# Substitutions in a minibinder against a DUF3368 domain-containing protein

The target is a DUF3368 domain-containing protein from unclassified Bacteroidota.

Target sequence: MIIIADTSALIALSTCNALHLLEALFEKIAVPKLVYDECVIVNKSQSEKLLNFLCNRIELVENTKILDLPSNLGQGEISAMLLYKKVNANYLLIDDNRARKIAKYNDINIVGSLGILLIAKHKKLIKKITPFINMLEESEIYISKQLVHKIKKLAKE

Starting minibinder: QEIDEELEIIMEILEELMDEIPKEAANSGGSSEEMRELEELIFKLFLAVVSIIEDEEEEERRRKRRR

Computed backbone of the complex, before any changes:
Amino acid sequence: MIIIADTSALIALSTCNALHLLEALFEKIAVPKLVYDECVIVNKSQSEKLLNFLCNRIELVENTKILDLPSNLGQGEISAMLLYKKVNANYLLIDDNRARKIAKYNDINIVGSLGILLIAKHKKLIKKITPFINMLEESEIYISKQLVHKIKKLAKE
Amino acid sequence: QEIDEELEIIMEILEELMDEIPKEAANSGGSSEEMRELEELIFKLFLAVVSIIEDEEEEERRRKRRR
Repeated sequence: MIIIADTSALIALSTCNALHLLEALFEKIAVPKLVYDECVIVNKSQSEKLLNFLCNRIELVENTKILDLPSNLGQGEISAMLLYKKVNANYLLIDDNRARKIAKYNDINIVGSLGILLIAKHKKLIKKITPFINMLEESEIYISKQLVHKIKKLAKE
Repeated sequence: QEIDEELEIIMEILEELMDEIPKEAANSGGSSEEMRELEELIFKLFLAVVSIIEDEEEEERRRKRRR
């Protein structure tokens, strides 16, 4: 299974020390250059871990304009959706609510950072999701308390 | 919301299927192509249900803010 990753979800997984779960769940992980640059150059808080994780996972995609994509998407998100289509990926790792809706409209199978934690627990790659969620809540990353409650309930925690 | 409770039941069913399929593949001397395809389908359905829950929570949050 091939997963294409977007910036905000990668930063979330890096922040809670969960990047290795992507390697355990998927055969191939790839990012377009714009997502790599956003993770490594723009966001300094996780840049060293993300540089090490992503340096051999960059895939080129032509910035061919898809005329039907809204102009309010970030260029990294557009590049990730284009790469998903180019390589016939199975999933797009993406957390931004607006981008998720657009991806679904374009028949892209999405997964969020919390979804990665939940399935990793179910596959017994981790024992509990709560320590990871606590690390996210202690960071500057926003997570709805109602969503945390629902996800923990699904995990039986 | 009651829809969330039904999605939780669906998730429990999917979790049980994800546990049982690898056991059946192991009992048959490894995974067959058909069992691997079924595992991938259940994995996809699991993530789709989680995505629905995430999206519905965001929709409810937006409605509450506009009241």

All structures and effects described here come from computation, and none has been measured in an experiment.

## Along the binder's helices

Q: Trial 1 makes E33R+F46M in helix 2. How does it compare with the starting design?

A: It outperforms the start in silico and becomes the parent, the running best on which later trials build. Binder Phe46 lies against target Leu118 and Ile119, while Met46 keeps Ile119 and trades Leu118 for His122. A flexible methionine may fit this largely nonpolar helix face better than a rigid ring. Position 33 makes no lasting target contact in either form, but neither substitution is tested alone.

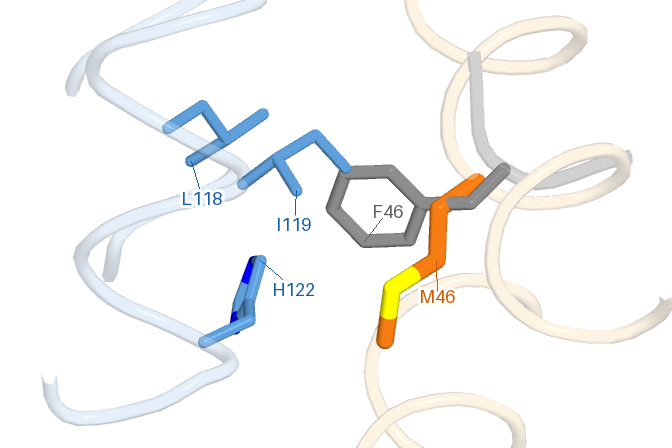
F46M beside target Leu118, Ile119 and His122, with the old side chain gray, the new one orange and target residues blue. Here and below, any dashes link polar atoms that lie close in one sampled model; the text counts only contacts that most of the models share.

Q: What does L7K+F43Y+E56F do in trial 2?

A: It is predicted to be severely damaging, and the parent stays. In the parent, binder Leu7 grazes target Leu154, Glu56 pairs with target Lys150, and Phe43 nestles among target Met1, Phe26, Tyr91, Ile119 and Lys123. The variant cannot be placed reliably, so its contacts are unknown. Burying a hydroxyl, losing a salt bridge or adding charge near a leucine could each contribute.

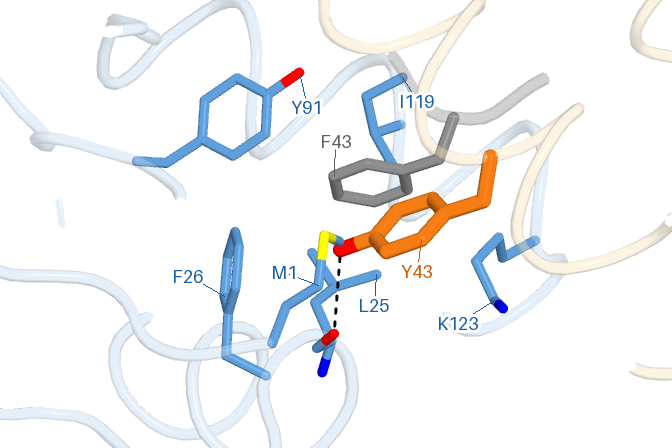
F43Y with target Met1, Leu25, Phe26, Tyr91, Ile119 and Lys123.

Q: How does E8K+M11L+E57D fare in trial 3?

A: It underperforms in silico and is dropped. In helix 1, Lys8 loses the salt bridge that Glu8 makes with target Lys153, and Leu11 keeps target His122 but lacks methionine's contact with Leu154. In helix 2, the shorter Asp57 still hydrogen-bonds to target Ser144 but no longer reaches Gln146. Any of these losses could matter.

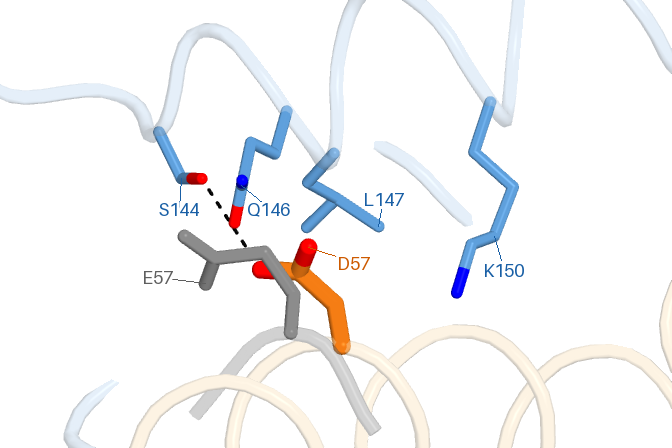
E57D with target Ser144, Gln146, Leu147 and Lys150.

Q: Trial 4 swaps a glutamate in each helix for phenylalanine, E8F+E54F. What follows?

A: The pair is predicted to impair binding, so the parent is kept. Binder Phe8 rests against target Lys150, Lys153 and Leu154, and Phe54 against Arg100 and Leu147. The glutamates' salt bridges to target Lys153 and Arg100 disappear, and the rings may not make up for the combined loss.

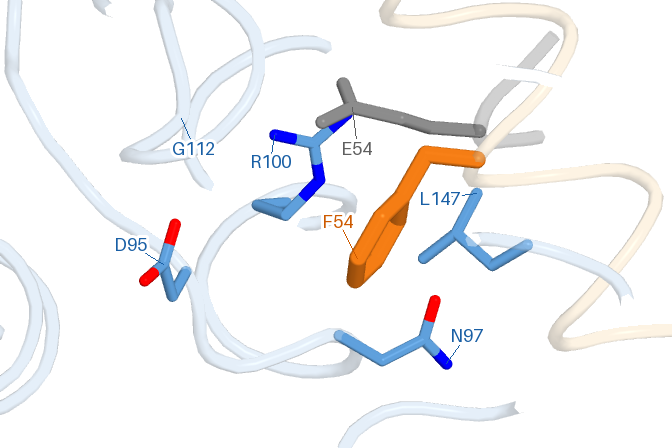
E54F with target Asp95, Asn97, Arg100, Gly112 and Leu147.

## The charged stretch of helix 2

Q: What is the effect of R62K in trial 5?

A: It is predicted to be tolerated, without gain, and is not kept. Binder Arg62 sits near target Lys101, a pairing of like charges that lysine preserves. A salt bridge appears between binder Glu59 and Lys101 without changing the outcome.

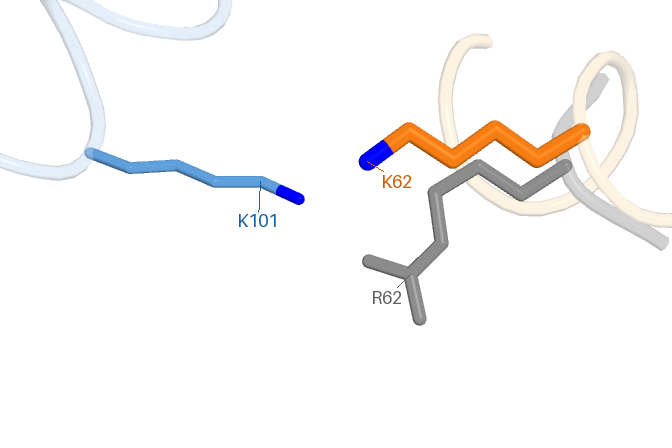
R62K near target Lys101.

Q: And E57H, alone, in trial 6?

A: This substitution underperforms the parent in silico and is set aside. Like glutamate, binder His57 hydrogen-bonds to target Ser144 and touches Leu147, but it loses Gln146. Farther away, binder Met11, Phe43 and Ile47's present counterpart, Leu47, each lose a nonpolar contact while other contacts form, so the cost may reflect how this particular parent resettles.

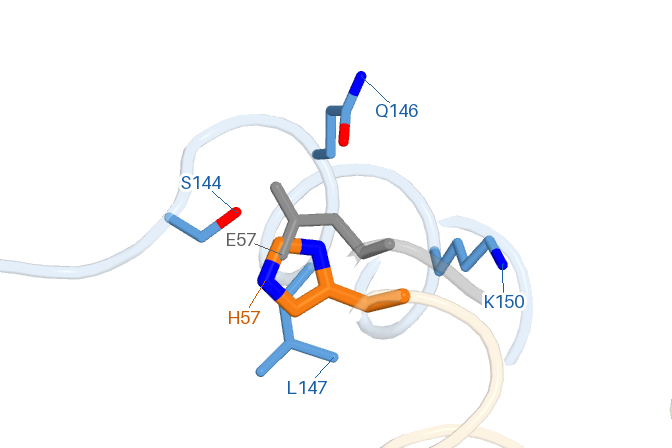
E57H with target Ser144, Gln146, Leu147 and Lys150.

## The nonpolar face and its borders

Q: Trial 7 combines F43M+L47I+R61E in helix 2. What is the result?

A: The combination is predicted to improve binding and becomes the parent. Binder Met43 retains target Met1, Phe26 and Ile119, giving up phenylalanine's contacts with Tyr91 and Lys123. Ile47 meets the same target residues as leucine: Tyr91, Val111 and Ile119. Where Arg61 only brushes target Asn97 and Tyr142, Glu61 hydrogen-bonds to Tyr142 and Ser144. Both the new bonds and a better nonpolar fit are plausible causes.

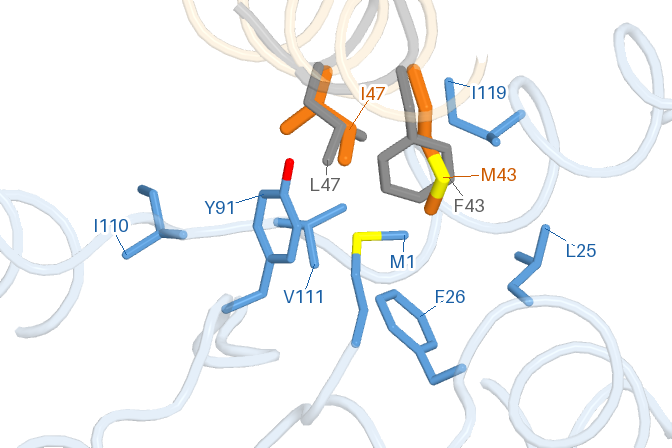
F43M+L47I with target Met1, Leu25, Phe26, Tyr91, Ile110, Val111 and Ile119.

Q: Where does M11T+D55W leave the design in trial 8?

A: It underperforms by a wide margin in silico and is discarded. Binder Met11 spans target Leu118, His122 and Leu154, whereas the short Thr11 only skims the latter two. Binder Asp55 forms salt bridges with target Arg100 and Lys104, but Trp55 finds no stable partner, and binder Ser51 loses its hydrogen bonds to those same residues. A nonpolar anchor and a polar network thus suffer together.

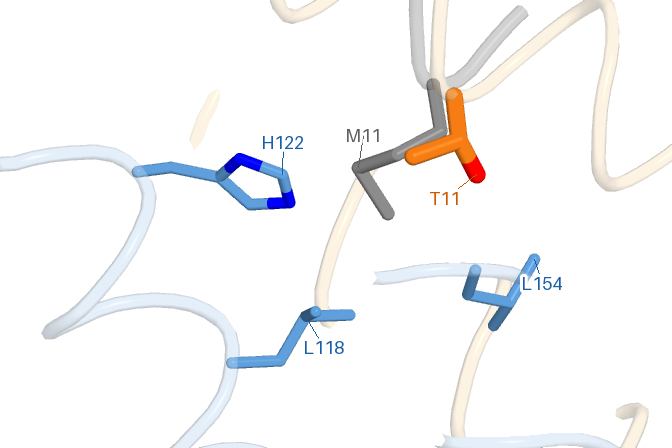
M11T with target Leu118, His122 and Leu154.

Q: What comes of M18L+M43K+E57N in trial 9?

A: The set is predicted to be neutral, and the parent stands. Binder Leu18 sits more closely against target His122 and Lys123 than methionine does. Lys43 gives up target Met1 and Phe26, keeps Ile119 and hydrogen-bonds to the backbone of Leu25. Asn57 keeps the bond to target Ser144, loses Gln146 and adds a bond to the backbone of Leu147. Gains and losses may cancel.

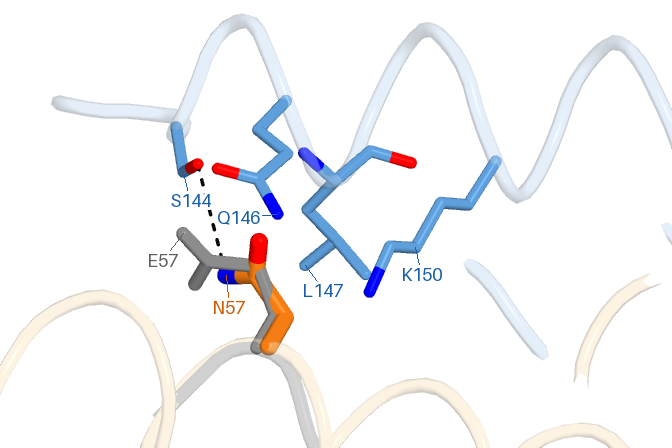
E57N with target Ser144, Gln146, Leu147 and Lys150.

## Around the rim of the interface

Q: How does the design respond to P22L, in helix 1, in trial 10?

A: P22L is predicted to be advantageous and is carried forward. Binder Pro22 has no persistent target contact, while Leu22 leans on target Lys123, whose long hydrocarbon stem suits a nonpolar neighbour. Binder Glu39 also gains a salt bridge to Lys123. Removing proline may steady the helix as well.

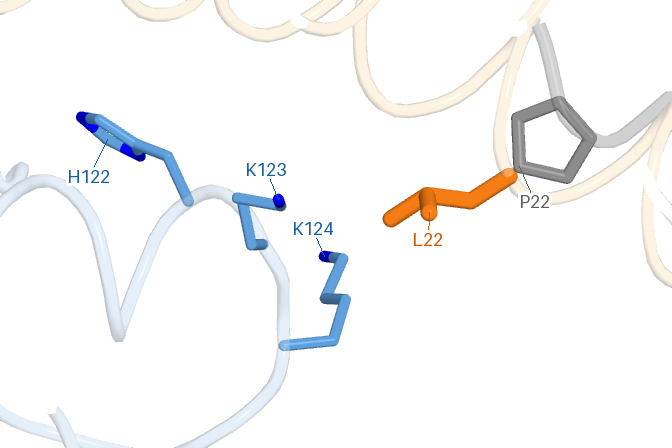
P22L with target His122, Lys123 and Lys124.

Q: Trial 11 makes E54I. What changes?

A: The substitution is predicted to be tolerated, and the parent is retained. Binder Ile54 still touches target Arg100 but loses glutamate's salt bridge to it and the contact with Leu147. That bridge therefore seems dispensable in this parent, a caution against blaming it alone for trial 4.

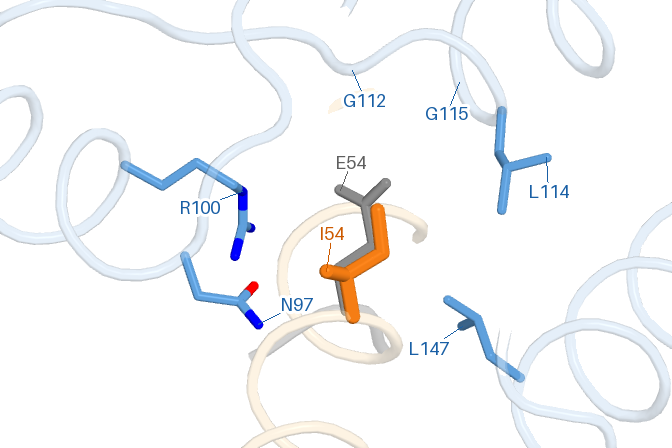
E54I with target Asn97, Arg100, Gly112, Leu114, Gly115 and Leu147.

Q: What about R66G, near the binder's C-terminus, in trial 12?

A: It performs on a par with the parent in silico and is not adopted. Neither Arg66 nor Gly66 holds a contact with the target, which probably explains the indifference.

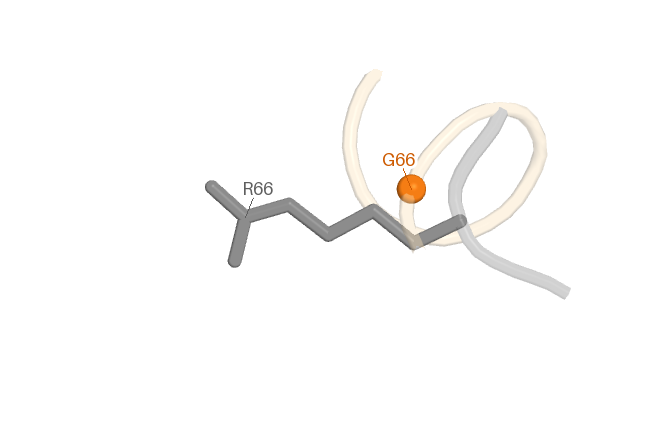
R66G, with no target residue close enough to be drawn.

Q: How does E15R+E54F+E57H compare in trial 13?

A: No clear change in binding is predicted, so the parent stays. In helix 1, Arg15 keeps target His122 but loses glutamate's salt bridge to Lys156. Binder Phe54 exchanges the bridge to target Arg100 for nonpolar contact extending to Leu114 and Ile151. His57 gives up the bridge that Glu57 makes to target Lys150 in this parent, and hydrogen-bonds to Ser144. The new contacts may just offset the lost charge pairs.

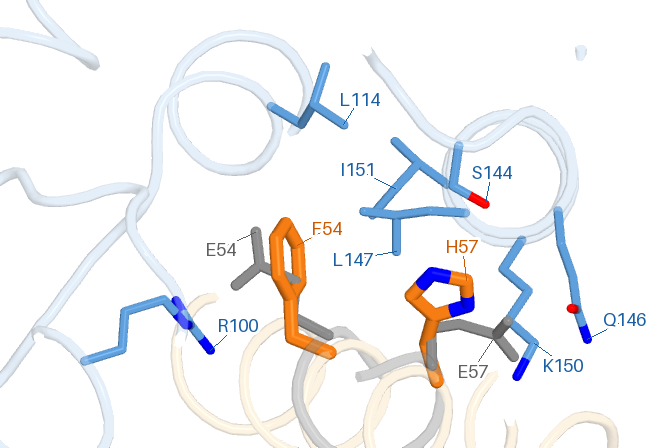
E54F+E57H with target Arg100, Leu114, Ser144, Gln146, Leu147, Lys150 and Ile151.

Q: Trial 14 makes E15R+S51N+E57H. How does this set do?

A: It outperforms the parent in silico and replaces it. Binder Arg15 and His57 make much the same trades as in trial 13, and Glu54 stays. Where Ser51 hydrogen-bonds to target Lys104, the longer Asn51 bonds to Arg100 and the backbone of Ile110. The contrast with trial 13 points to Asn51, to keeping Glu54, or to both. His57 is unfavorable alone in trial 6, so its effect may depend on its surroundings.

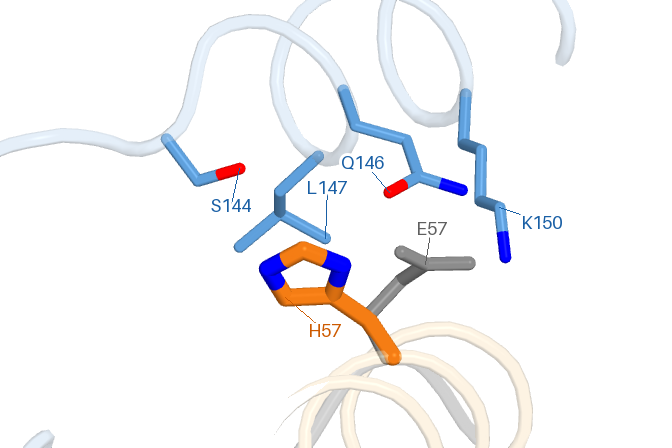
E57H with target Ser144, Gln146, Leu147 and Lys150.

Q: What happens with E39D, in helix 2, in trial 15?

A: It is predicted to be neutral and is left out. The shorter binder Asp39 keeps the salt bridge to target Lys123 without lying along its side chain as glutamate does. The charge may matter more than the length.

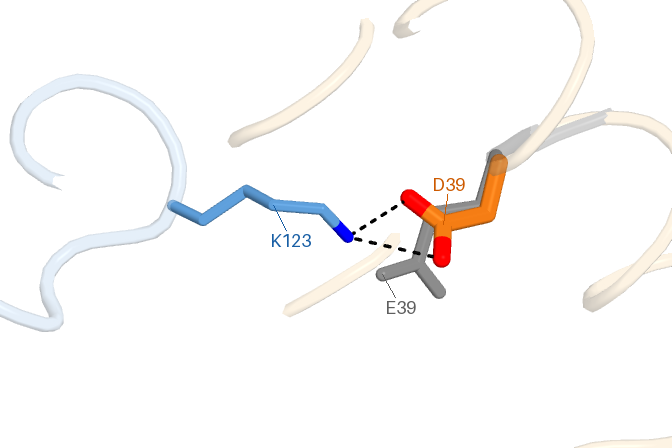
E39D with target Lys123.

Q: What does E20V, in helix 1, bring in trial 16?

A: It matches the parent in silico and is not kept. Binder position 20 makes no sustained target contact as either glutamate or valine, so the interface has little to gain or lose.

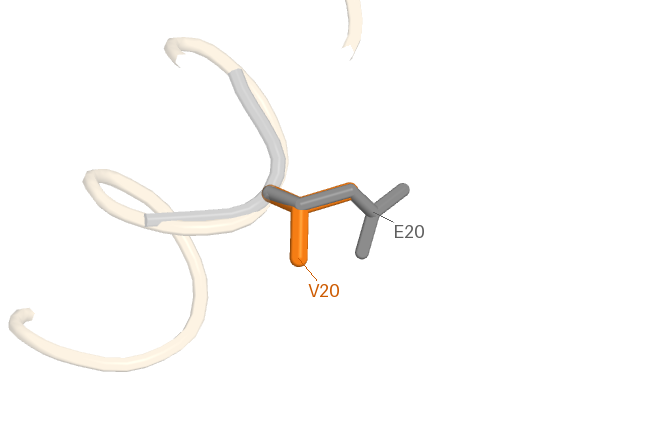
E20V, with no target residue near enough to be shown.

## What the target wants

The best design is that of trial 14, carrying E15R+P22L+E33R+F43M+F46M+L47I+S51N+E57H+R61E. It far outperforms the start in silico, and its interface is predicted with confidence.

Final minibinder: QEIDEELEIIMEILRELMDEILKEAANSGGSSREMRELEELIMKLMIAVVNIIEDEHEEEERRKRRR

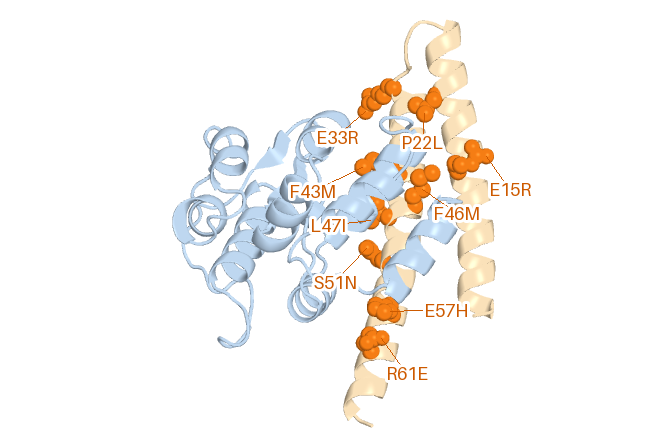
The whole final complex, with the target pale blue, the binder pale orange and side chains that differ from the start as orange spheres.

The predictions favor a nonpolar centre built from methionines and branched side chains. Binder Met43, Met46, Ile47 and Val50 cover the target surface around Phe26, Tyr91, Val111, Leu118 and Ile119, while Met11 reaches target Leu118, His122 and Leu154. At the edge, leucine is favored over proline at binder position 22, against target Lys123.

Around that centre, the favored designs meet the target's basic residues with acids: binder Asp4 and Glu60 with Lys150, Asp19 with Lys124, Glu39 with Lys123, and Asp55 with Lys104. They also place hydrogen-bonding side chains at binder position 51, facing target Arg100 and the Ile110 backbone, and at 57, facing target Ser144. Binder position 54 can accept a nonpolar residue, and positions 20 and 66 appear indifferent to the changes tried.

The predictions disfavor combinations that shorten binder Met11, replace Glu8, or put aromatic rings in place of Asp55 or Glu56, and the set containing Tyr43 also fares very poorly. These warnings all come from grouped substitutions, so none convicts a single residue.